Researcher: The target is the YjbR protein from Actinomycetes: MTGESDDSDVVDPRIVARIRAICTGFPEVVEQRAWVGDRWRIRAATFAHVLLVSHGAPASYARAIGSDDIAVPVLTFSSAPPEIDALERIGLPFFRPRWSASVLGMVLPDPAAIDWDEVVELLTESYCLRAPCRLAALVDRPGD

The starting design is an 80-residue minibinder: SEEEARERLRRIYEEILRKKRELVELARRSGLDTEVYDNDLGEIMEFADYALNSKNAERGLRRGLADIDELEAMFEEEAQ

This is the structural model for those sequences.
């Protein structure tokens, strides 16, 4: 093993399990282990991805977060223009990778401090943005 | 050899990059909404770049190639 990280490159399984439960509640979702972390897809489009950012990698995430040294779990999701504007104004825990037009990230705190209602809202919107209209119509969206 | 392995990695990475550029061009010519695909393509390239410096570089790059092939199939289906 080189000086690169190994087991420390995983997100806390409790966080992953909760995100999995949310995502698999949507129609026709496929869960995949990505190169880094775990992702949930609809029709090959990724609408949720949970991963650990550490030691400057992935570079565009680490740069947006402004942290080089610590391992930071993040959740990425798709967002619509009004939400993008709002979340970018907040700044951290939200960030936008430099390659992204509409995918945002959120730095996740300790499992006990995660606002799961907020995560449900973000992921529901993300799913509905990526899913075919027929499938999105089956989803009960908060605030409709 | 080590040099052969590095050359193989470069070839896979270059293929990923070529496919990305072809999909972007096709979407533009076809008048399809490229924003949906820009996010997935951006993510694929981000992790391909990351994989190049990892101990499992070939596995990571082949994952990237599989991902872009899946996206191409989805895009071609939508373009019909």

Where does it sit?

Modeller: All structures and binding effects here are computed, not measured. The binder's second helix lays F47 against target W35, V36, H49, L51 and P58, while its polar side chains reach target S60, W99, S102 and R130. The third helix faces target R39, R41 and A44.

Researcher: What does K55A do?

Modeller: The mutant is inferior by the score. K55, in a binder loop, has no steady target contact, yet with alanine the binder cannot be placed reliably. The contacts don't explain why.

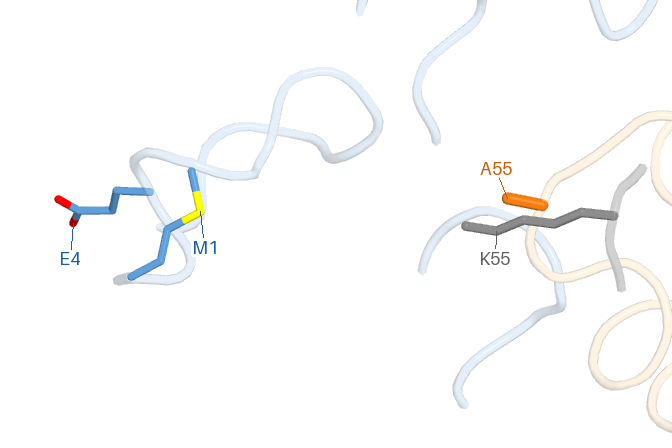
K55A with target M1 and E4, showing the old side chain in gray, the new one in orange and target residues in blue. Dashes in these pictures mark polar contacts in a single prediction; only those that persist from model to model count as bonds in the text.

Researcher: And N39D/F47L/S54V/R59E?

Modeller: The modelled interaction gets weaker, with no dependable pose. Originally, binder N39 hydrogen-bonds to target A101 and S102, F47 fills the hydrophobic patch, and S54 grazes target W35 while R59 rests on it. No single mutation can be blamed.

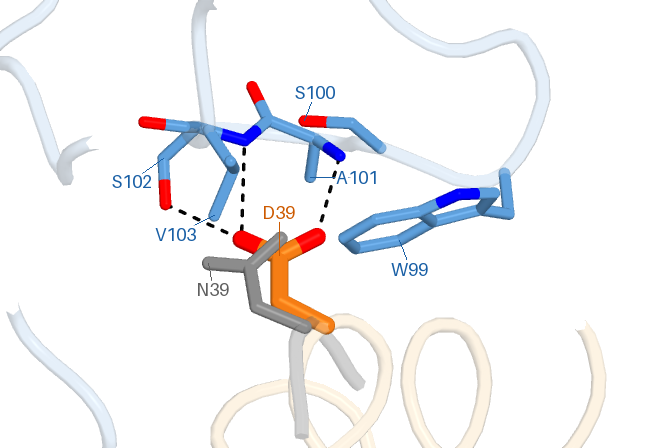
N39D with target W99, S100, A101, S102 and V103.

Researcher: What about E70Q, in the third helix?

Modeller: It is about level by the score, so the starting design stays. A salt bridge to target R41 gives way to a hydrogen bond with Q32. The pose shifts: binder N39 lets go of target S102, and binder D40 trades target R130 for R39. Gains and losses may cancel.

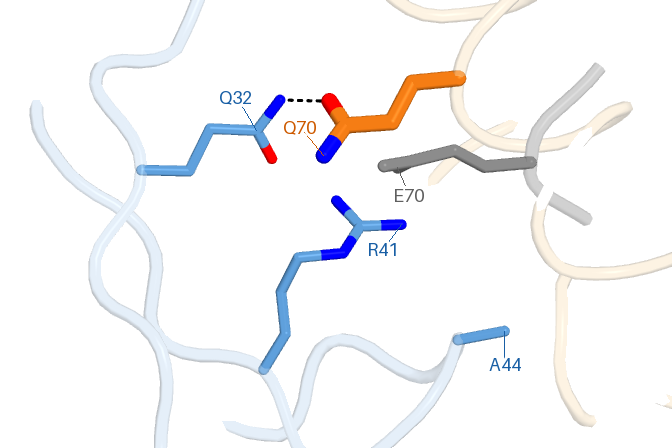
E70Q with target Q32, R41 and A44.

Researcher: How does R63M fare?

Modeller: It is far superior by the score and becomes the working design. This third-helix arginine hydrogen-bonds to the backbone of target R33, but holds its positive charge near target R39. Methionine instead nestles against target A34 and W35. Replacing repulsion with nonpolar packing probably outweighs the lost bond.

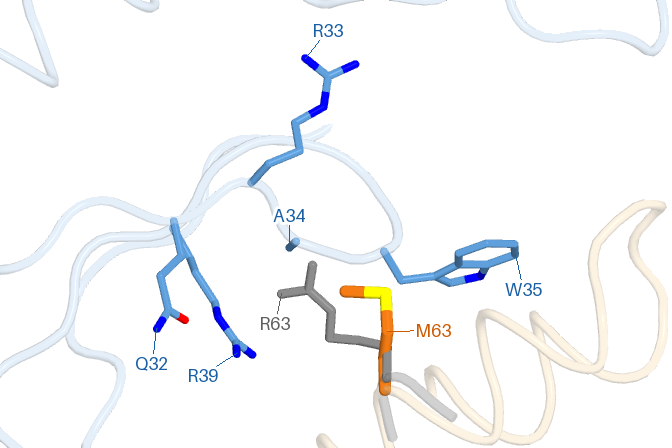
R63M with target R33, A34, W35 and R39.

Researcher: What happens with E46G?

Modeller: The modelled interaction gets much weaker. From the second helix, E46 hydrogen-bonds to the backbone of target A59 and S60 and the side chains of S60 and W99. Glycine can make none of these side-chain bonds and may loosen the helix; no reliable pose emerges.

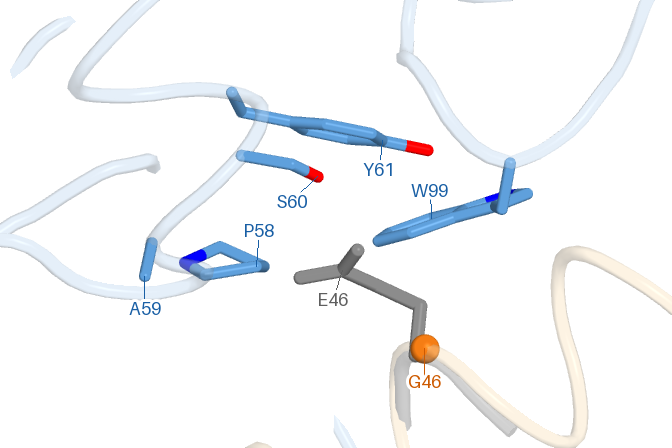
E46G with target P58, A59, S60 and W99.

Researcher: And S54I, in the loop?

Modeller: By the score it is far inferior. Serine lies against target W35 in the working design, whereas isoleucine leaves the binder's placement uncertain. A bulky, branched side chain may not fit there.

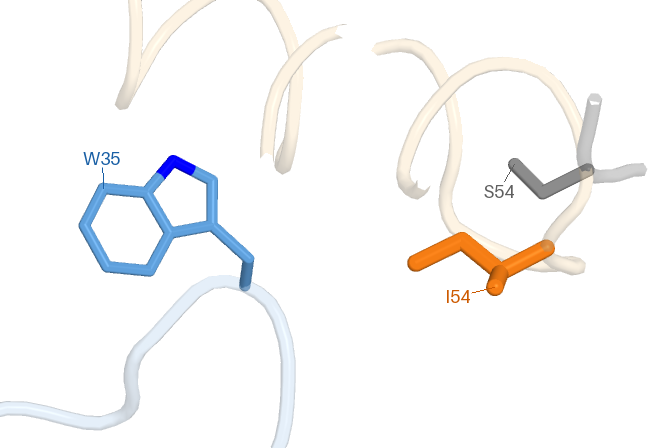
S54I with target W35.

Researcher: What about E35I, in the second helix?

Modeller: The modelled interaction hardly changes, and the mutation is not kept. Glutamate rests on target A101 and isoleucine only brushes it, suggesting that this pose depends little on the position.

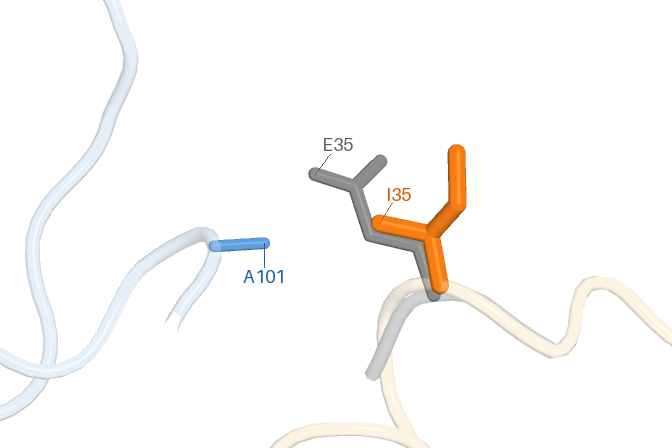
E35I with target A101.

Researcher: How does E35Y/G42D/E43P/E46R come out?

Modeller: Far inferior by the score, and without a convincing pose. Before mutation, binder E35 meets target A101, while G42 and E43 lie by target W99. Proline could distort the second helix, and arginine cannot accept E46's hydrogen bonds, but the effects aren't separated.

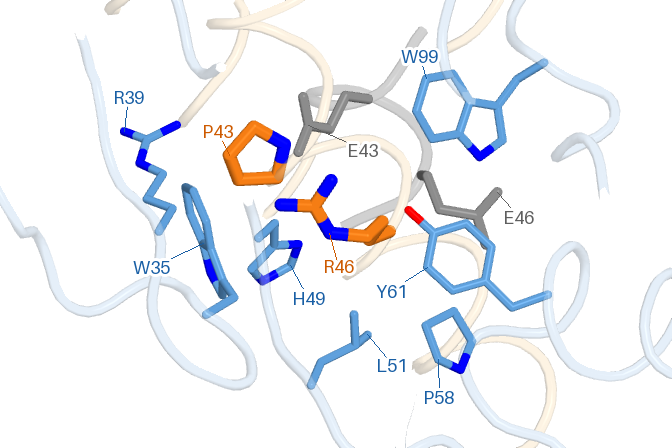
E46R and E43P with target H49, P58, Y61 and W99.

Researcher: And E70D?

Modeller: The two designs are about equal by the score, so E70 stays. Aspartate preserves both the salt bridge to target R41 and the contact with A44, so a shorter acid apparently suffices.

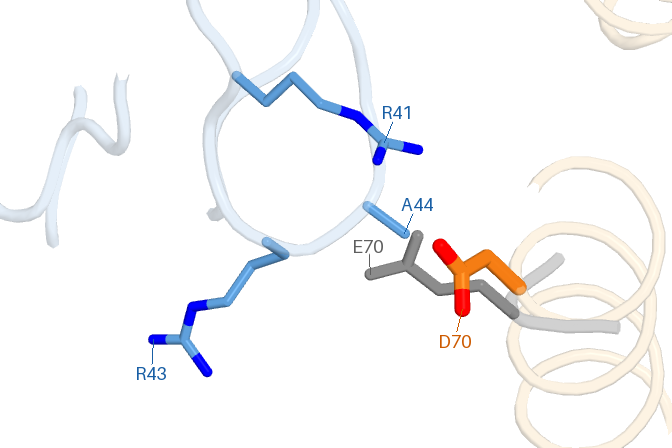
E70D with target R41, R43 and A44.

Researcher: What comes of N39F/D40E/F47L/D67Q?

Modeller: A much weaker modelled interaction, with no trustworthy placement. The mutations remove N39's polar group, lengthen the acid paired with target R130, take F47's ring out of the hydrophobic patch and neutralize the partner of target R39. Any of these could contribute.

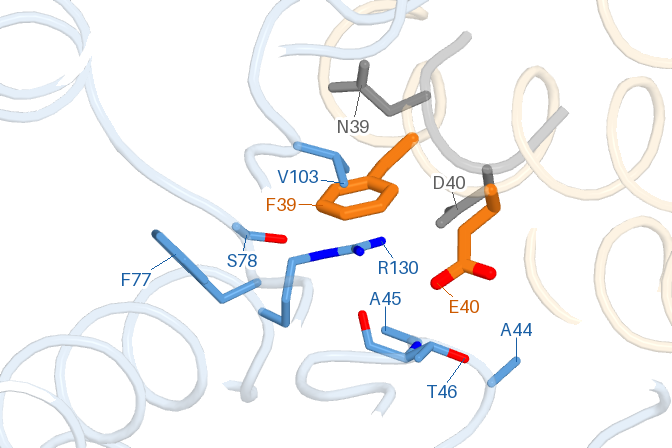
N39F and D40E, laid onto the earlier design's pose, with target A45, T46, V103 and R130.

Researcher: What does D40P do?

Modeller: This mutant is far inferior by the score. The salt bridge to target R130 disappears, proline finds no lasting contact, and binder M74 leaves target A44. Since E70Q loses that bridge at no net cost, distortion of the second helix or loss of the acid altogether seems a likelier cause.

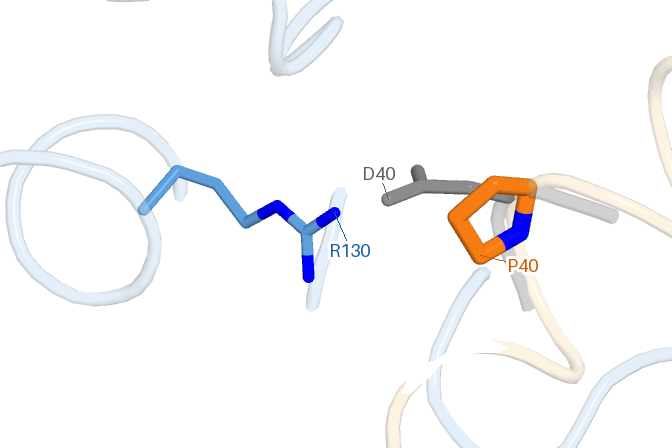
D40P with target R130.

Researcher: And A51K?

Modeller: The modelled interaction weakens sharply. Alanine, late in the second helix, sits against target W35, and lysine yields no settled pose. A long, charged side chain probably suits that close contact poorly.

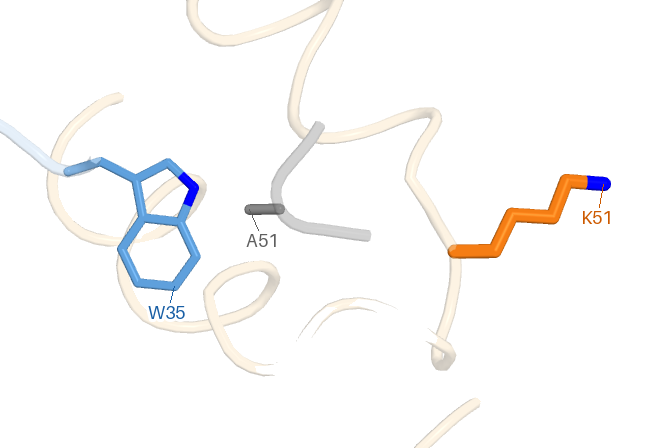
A51K, laid onto the earlier design's pose, with target W35.

Researcher: How about N39H?

Modeller: It roughly ties by the score and is not carried forward. Histidine keeps contact with target V103, adds T46, and swaps hydrogen bonds with A101 and S102 for one with T76. The pose shifts and binder D40 loses its bridge to target R130, again without a net penalty.

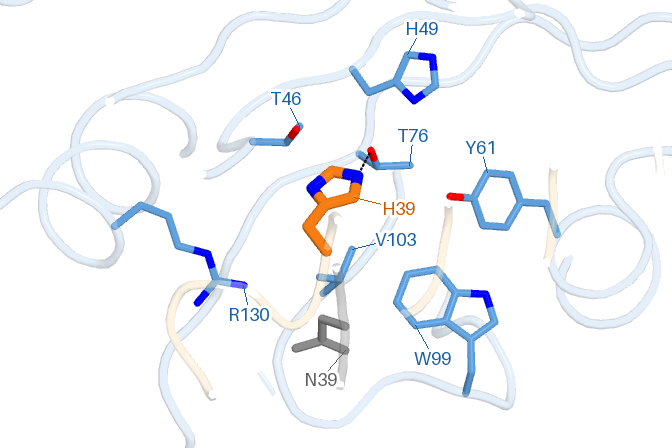
N39H, with the old binder laid onto the new pose, beside target T46, T76 and V103.

Researcher: What about M74F, in the third helix?

Modeller: The modelled interaction gets stronger, making this the working design. Methionine touches target A44, while phenylalanine covers both R43 and A44, plausibly because its ring offers a broader surface. The pose also moves, bringing the backbone of binder E35 and V36 to target R130 and breaking N39's hydrogen bonds, so the benefit may not be purely local.

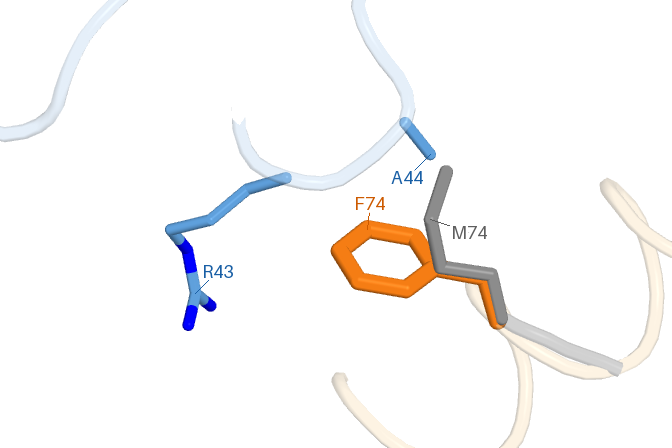
M74F, with the old binder laid onto the new pose, beside target R43 and A44.

Researcher: And D40E on its own?

Modeller: It is superior by the score and is kept. In the shifted pose, aspartate pairs with target R41, lies against A45 and T46, and hydrogen-bonds to T46. Glutamate does the same. Nearby, binder E35 gains a hydrogen bond to target S102 and a salt bridge to R130, as the backbone bonds to R130 go. The extra reach may let the helix settle more favorably.

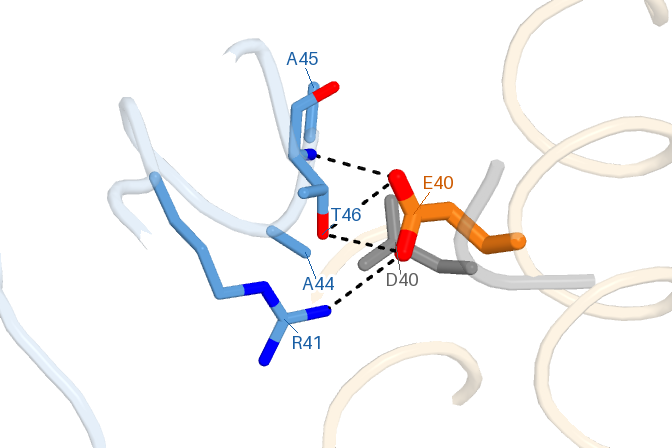
D40E with target R41, A44, A45 and T46.

Researcher: What happens with E40M/A51V/G60E/E70D?

Modeller: The modelled interaction becomes far weaker, and the pose is unresolved. Methionine cannot keep E40's salt bridge, while binder positions 51 and 60 both grow beside target W35. E70D alone is neutral in an earlier design, which points toward the others without singling one out.

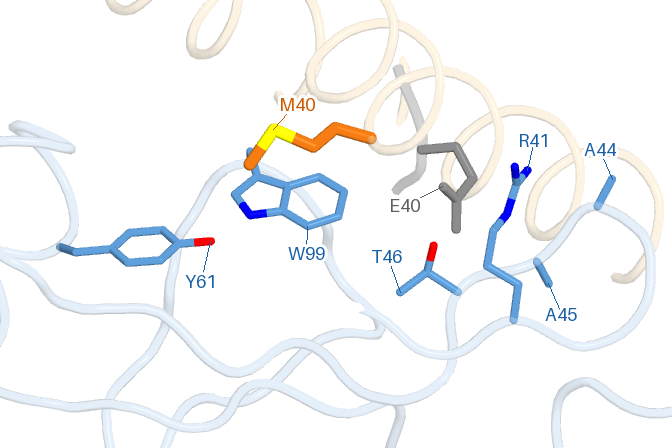
E40M with target R41, A44, A45 and T46.

Researcher: And L9E/L26E/R59A/G64Q?

Modeller: Superior by the score, this mutant becomes the working design. Positions 9 and 26 are in the first helix and 59 and 64 in the third, and none has a steady target contact beforehand. Afterwards, Q64 just grazes target W35 and binder V36 gains contact with target A44. These small differences don't clearly explain the gain.

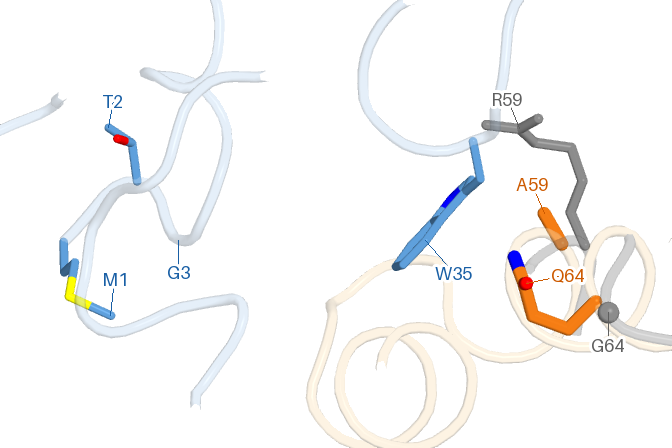
R59A and G64Q with target M1, T2, G3 and W35.

Researcher: What does A51E do?

Modeller: It makes the modelled interaction much weaker, so alanine stays. Glutamate still lies against target W35 and even hydrogen-bonds to it, but binder E46 loses its bond to target W99 and its packing against S60. As with lysine, added size or charge here seems to disturb the wider fit.

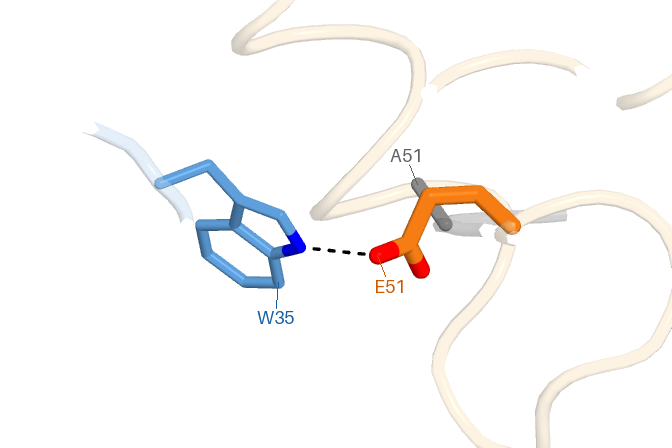
A51E with target W35.

Researcher: Which design is best overall?

Modeller: The one carrying L9E/L26E/D40E/R59A/R63M/G64Q/M74F, which is far superior to the start by the score and has a confidently predicted interface: SEEEARERERRIYEEILRKKRELVEEARRSGLDTEVYDNELGEIMEFADYALNSKNAEAGLRMQLADIDELEAFFEEEAQ

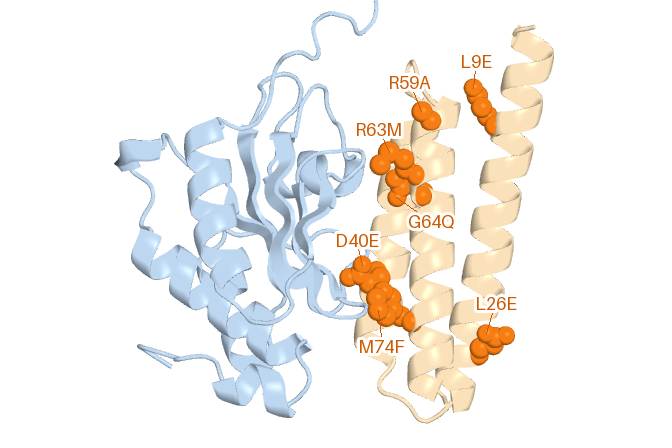
The whole final complex, with the target in pale blue, the binder in pale orange and side chains that differ from the start as orange spheres.

Researcher: So what does this target want from a binder?

Modeller: The predictions favor nonpolar packing around target W35, supplied by binder F47, Y50, M63 and a small A51, plus an aromatic F74 against target R43 and A44. They favor glutamate at binder position 46, bonding to target S60 and W99, and at position 40, reaching target R41 and T46. Binder E35, D67 and E70 pair with target arginines, although 35 and 70, like 39, tolerate some substitution in earlier designs. The case for F47, Y50 and D67 rests on contacts, since none is mutated alone.

They disfavor arginine at binder position 63 beside target R39, larger charged residues at 51, isoleucine at 54, alanine at 55, proline at 40 and glycine at 46. An added hydrogen bond is no guarantee of stronger predicted binding if the surrounding fit suffers.